# Swaps in a minibinder against a putative excisionase

The target is a putative excisionase from Actinomycetes.

Target sequence: MPAMTATRTPERVLTVPEVAEHLRVEKHAVYTLIREGELRSIRVGRLIRVPESALTAFLLGDVL

Starting binder sequence: GRRERILAEVFRRIAPVNLALTQEHIQQLPQSKRIRFVRADHRAARRVYEEVERLVREEGMSQEDAERLMIRELRRAMERIVRRLQ

All structures and effects on binding here are computational predictions, not measurements.

## Design 1: A45L

A45L is predicted to weaken binding sharply. In the starting binder, our first template, A45 on helix 2 rests against target L60. With leucine, the binder cannot be placed reliably, suggesting too little room for the larger side chain. The swap is dropped.

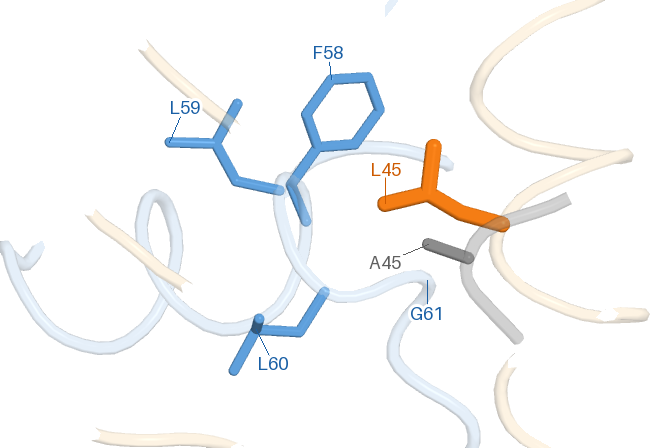
A45L beside target F58 to G61, with the old side chain gray, the new one orange and target residues blue. Throughout, dashed lines are the polar contacts of just the one model drawn; the text goes by what most predictions agree on, which may be fewer bonds.

## Design 2: F11Y+R34I

With F11Y+R34I, the modelled interface deteriorates badly. Binder F11 on helix 1 touches target L60 and L64, while R34 on helix 2 hydrogen-bonds to the backbone of target R24. Tyrosine adds a polar hydroxyl near those leucines, and isoleucine's side chain cannot hydrogen-bond. Either could explain why no convincing complex emerges, and neither is kept.

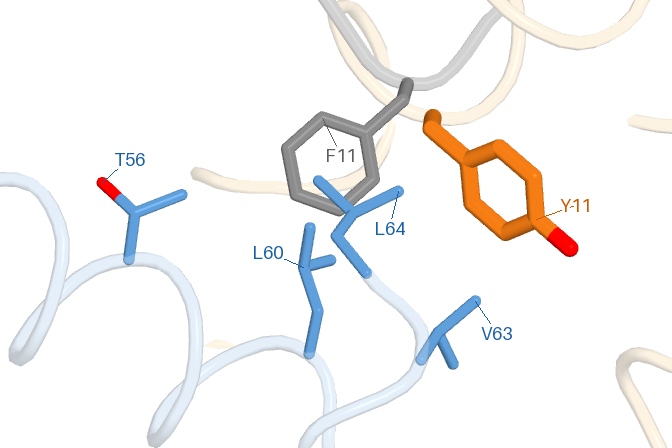
F11Y with target T56, L60, V63 and L64.

## Design 3: R39A+A45L

R39A+A45L is predicted to impair binding severely. Alanine at 39, on helix 2, removes the salt bridges to target E36 and E38, and the binder's placement becomes uncertain. Since A45L already does such damage alone, the cost of R39A cannot be judged. The template stays.

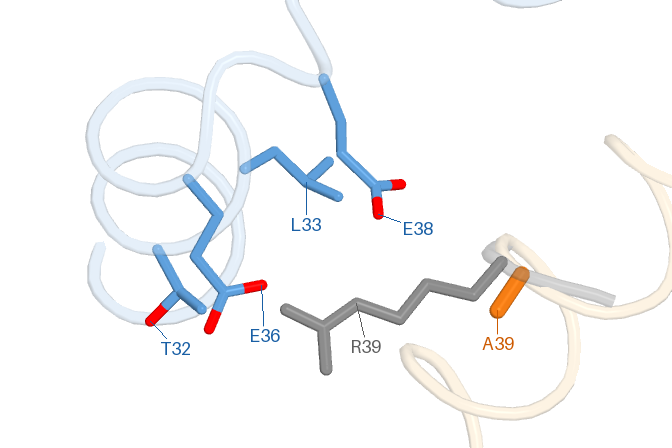
R39A with target T32, L33, E36 and E38.

## Design 4: Q31L+H42R

The modelled interaction gets stronger with Q31L+H42R, and both helix 2 swaps enter the template. Binder H42 hydrogen-bonds to the backbone of target F58. Arginine gives up that bond but still lies against F58 and forms salt bridges with target E38 and D62.

Leucine at 31 trades glutamine's hydrogen bonds to the target backbone at R24 and E26 for simple contact with E26, while binder Q27 gains a hydrogen bond to R24. Placing a positive charge between acidic residues is a plausible source of the gain, though the swaps are not tested separately.

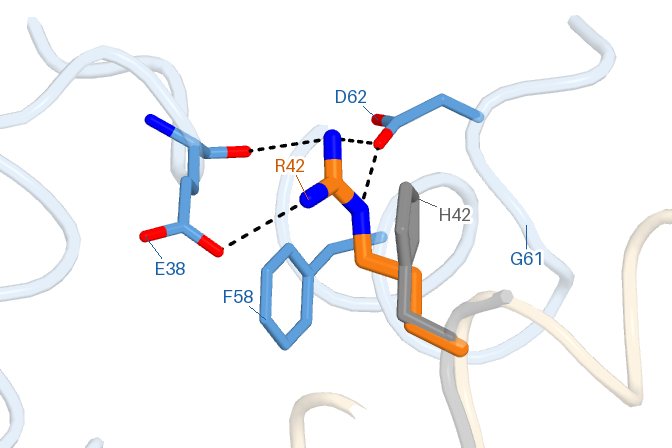
H42R with target E38, F58, G61 and D62.

## Design 5: R42E

R42E makes the modelled interaction much weaker and is discarded. No dependable bound arrangement remains. Glutamate probably turns the attraction to target E38 and D62 into repulsion, which supports the case for a positive charge here.

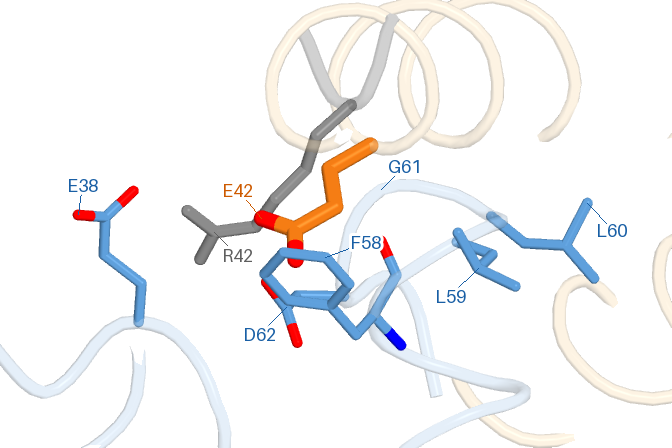
R42E overlaid on the template's pose, near target E38, F58 and D62.

## Design 6: I35L

I35L is predicted to improve binding and joins the template. At this helix 2 position, both side chains nestle against target A29, T32 and L33, so the contacts do not explain the gain. Leucine branches farther from the backbone and generally suits helices better, which may help.

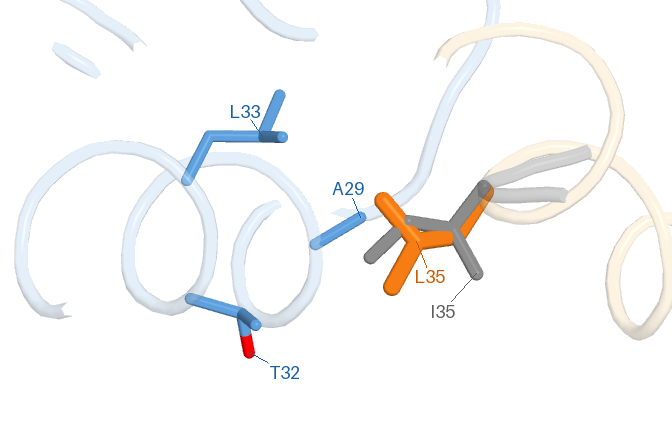
I35L with target A29, T32 and L33.

## Design 7: L31Q+Y49R

With L31Q+Y49R, the modelled interface improves, and the pair is carried forward. Restoring glutamine at 31 recovers the hydrogen bonds to the backbone of target R24 and E26. Farther along helix 2, R49 keeps tyrosine's contact with target V63 and adds hydrogen bonds to the backbone of L60 and G61.

Elsewhere, binder L19 and Q27 settle against target H22 and R24, respectively. Binder F11 leaves target L60 and L64, and binder R46 loses its hydrogen bond to G61. Both swaps offer partners to backbone groups in target loops, so either could contribute.

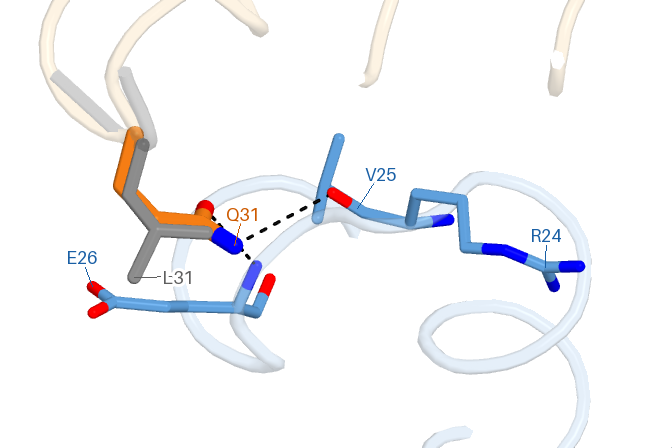
L31Q with target R24, V25 and E26.

## Design 8: F11M+N18Y

F11M+N18Y is predicted to weaken binding greatly, so the template stands. On helix 1, methionine at 11 touches target L60 instead of V63, and Y18 retains asparagine's hydrogen bond to the backbone of target L59. Other losses lie farther off: binder Q31 no longer bonds to target R24, and binder R42 parts from target E38. The bulky tyrosine may shift how the binder sits.

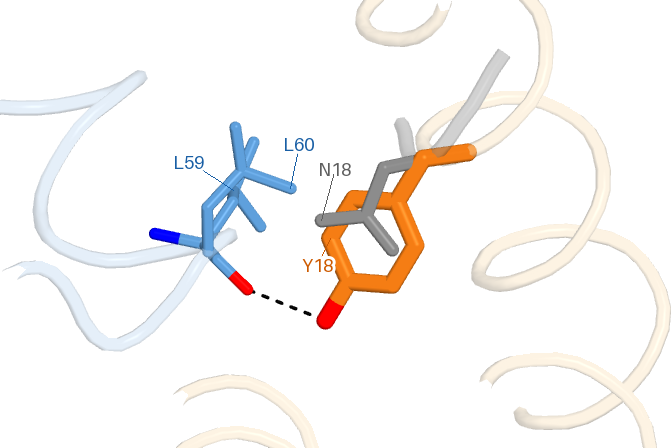
N18Y with target L59 and L60.

## Design 9: N18D+R49I

The modelled interface deteriorates markedly with N18D+R49I, and neither swap is kept. Both residues still touch the target, but their hydrogen bonds to its backbone at L59, L60 and G61 vanish. Binder R42 also loses target E38, although binder F11 regains L60 and L64. Neither new side chain donates hydrogen bonds, and added hydrophobic contact apparently cannot compensate.

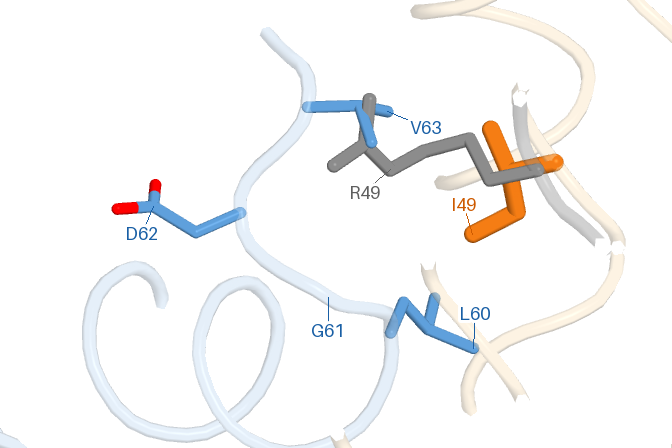
R49I with target L60 to V63.

## Design 10: I6R+T22Y

I6R+T22Y leaves predicted binding about the same, and these helix 1 swaps are not adopted. Position 6 has no consistent target contact either way. Where T22 only grazes target L59, tyrosine lies against L23 and L59 and hydrogen-bonds to the L23 backbone. Other contacts come and go, with binder I14 and N18 both losing target L60, so gains and losses may cancel.

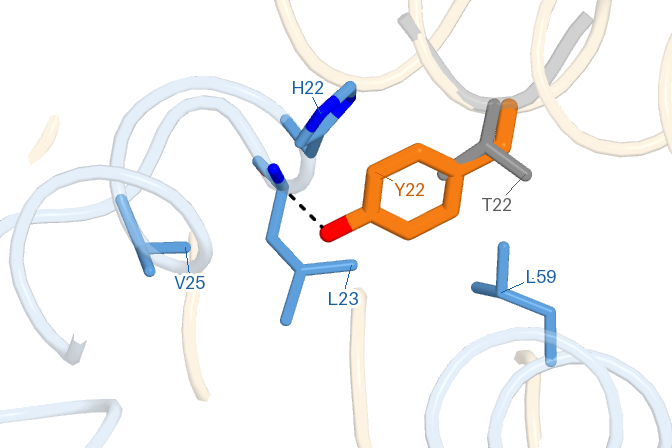
T22Y with target H22, L23, V25 and L59.

## Design 11: V38A+R42Y

V38A+R42Y is predicted to impair binding heavily. In the template, V38 and R42 on helix 2 both press against target F58. Alanine offers less hydrophobic surface, and tyrosine cannot form salt bridges with target E38 and D62. Either loss might explain why the binder finds no clear position, and both swaps are dropped.

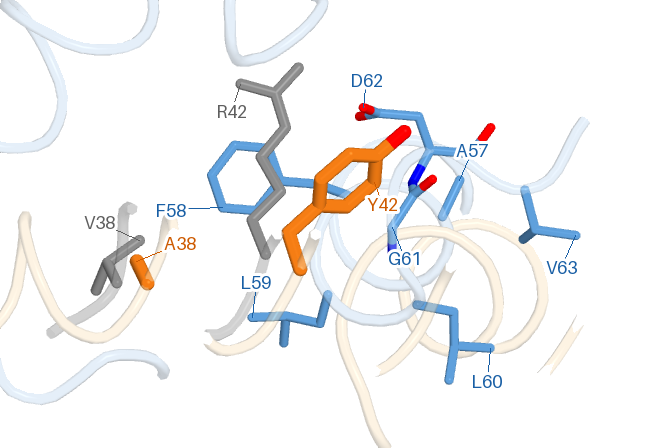
V38A+R42Y overlaid on the template's pose, beside target A57 to V63.

## Design 12: F11M

With F11M alone, the modelled interaction is essentially unchanged, and the template keeps phenylalanine. Methionine preserves the contact with target V63 and adds L60, so an aromatic ring seems unnecessary. This also points to N18Y, alone or in combination, as the likely problem in design 8.

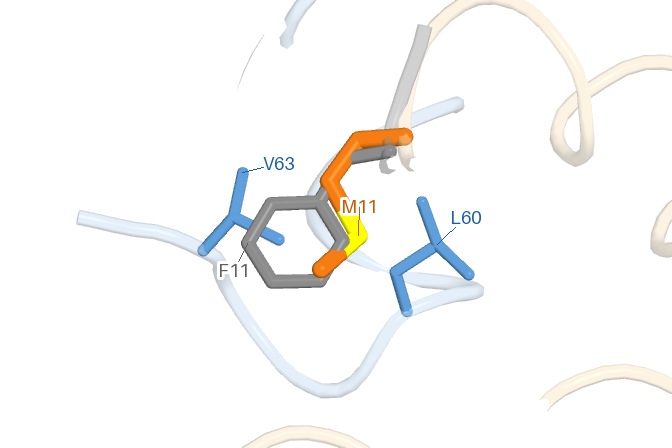
F11M with target L60 and V63.

## Design 13: I14L+Q27G

Predicted binding holds steady with I14L+Q27G, and the template stays. On helix 1, leucine at 14 loses isoleucine's regular contact with target L60, and glycine at 27 only brushes target R24. Meanwhile, the backbone of binder Q23 gains a hydrogen bond to R24. The lost contacts may be minor, or this bond may offset them.

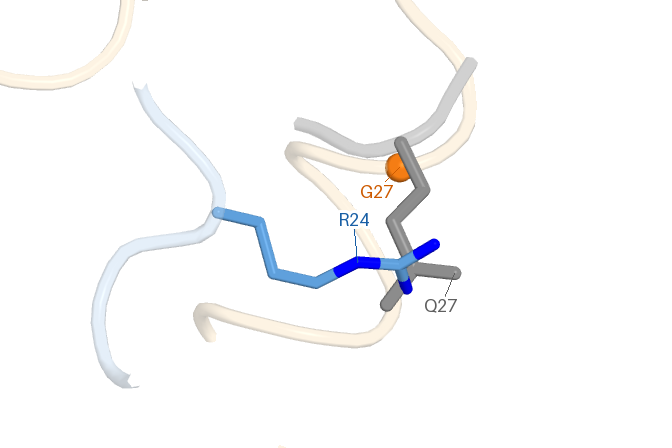
Q27G with target R24.

## Design 14: I6L+Q31L

The modelled interaction gets far weaker with I6L+Q31L, and the pair is set aside. No reliable complex is predicted. Position 6 makes no lasting target contact, so suspicion falls on losing Q31's hydrogen bonds to target R24 and E26. Yet Q31L is part of the improvement in design 4. Its cost may be masked there or depend on the surrounding sequence, or I6L may disturb the binder's fold.

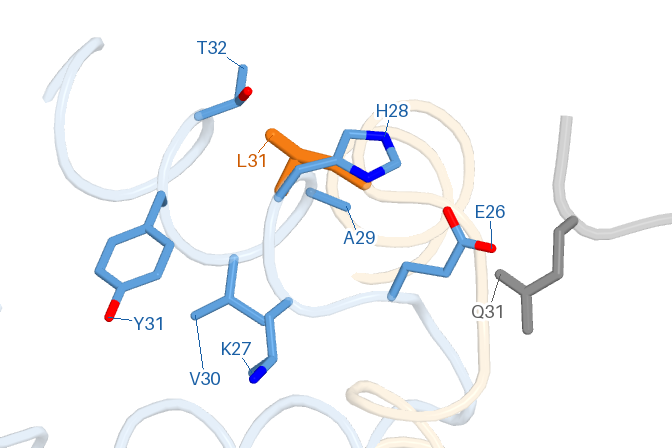
Q31L overlaid on the template's pose, beside target E26 to T32.

## Design 15: L35E+R46E

L35E+R46E is predicted to weaken binding drastically and is not kept. The binder's docking becomes uncertain, and both helix 2 swaps are plausible causes. Glutamate at 35 brings charge to the largely nonpolar patch of target A29, T32 and L33. At 46, it replaces a salt bridge to target D62 with likely repulsion.

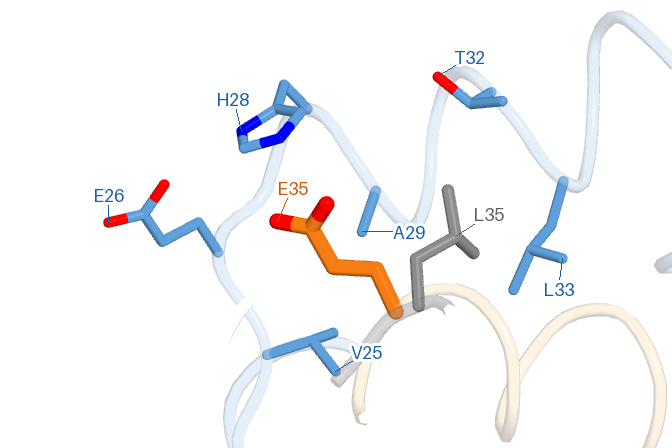
L35E overlaid on the template's pose, near target A29, T32 and L33.

## Design 16: I14N+Q23L

With I14N+Q23L, the modelled interface deteriorates steeply, and the template is retained. Asparagine puts a polar group where I14 meets target L60. Also on helix 1, leucine cannot reproduce Q23's hydrogen bonds to target R24 and the H22 backbone. No trustworthy bound structure remains to inspect. Design 13 tolerates losing the I14 contact, which hints at Q23L, but asparagine could also destabilize the helix.

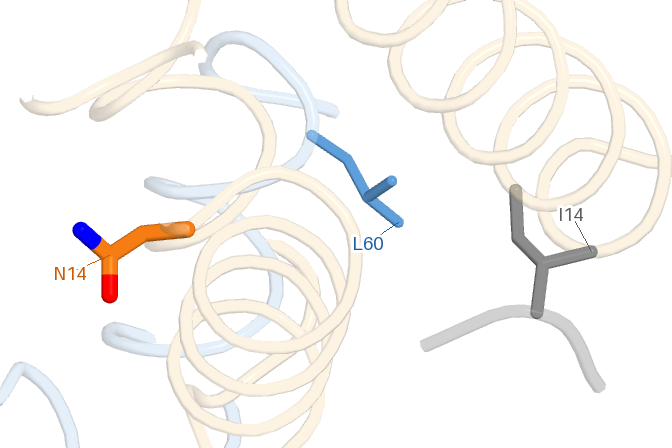
I14N overlaid on the template's pose, beside target L60.

## What this target wants from a binder

The best overall is design 7, which carries I35L+H42R+Y49R relative to the start and is predicted to bind far better.

Final binder sequence: GRRERILAEVFRRIAPVNLALTQEHIQQLPQSKRLRFVRADRRAARRVREEVERLVREEGMSQEDAERLMIRELRRAMERIVRRLQ

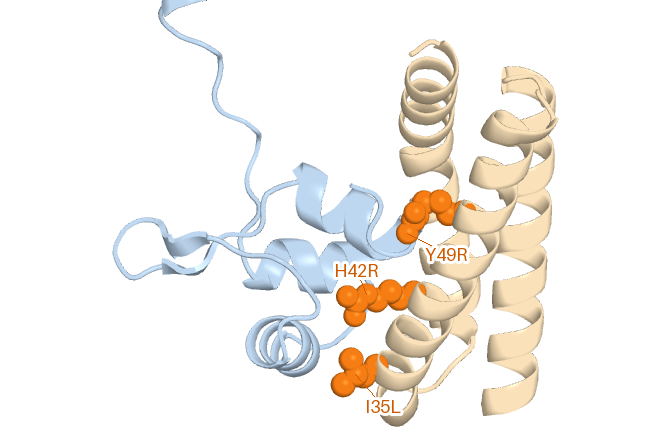
The final complex, with the target pale blue, the binder pale orange and the side chains of I35L+H42R+Y49R as orange spheres.

The predictions favor positive charge on helix 2, where binder R39, R42 and R46 face the acidic pair of target E38 and D62. They also favor hydrogen-bond donors that reach the target's backbone: binder Q23, Q31 and R34 along H22 to E26, and binder N18 and R49 along L59 to G61.

The preferred hydrophobic contacts are leucine at 35 against target A29, T32 and L33, and a small alanine at 45 against L60, with binder V38 covering target F58. Position 11 accepts phenylalanine or methionine, and positions 22 and 27 appear tolerant.

The predictions argue against bulk at 45 and negative charge at 42. Less directly, because the evidence comes from paired swaps, they also discourage acidic residues at 35 and 46, a large ring at 18, and replacing the backbone-binding donors with hydrophobic side chains.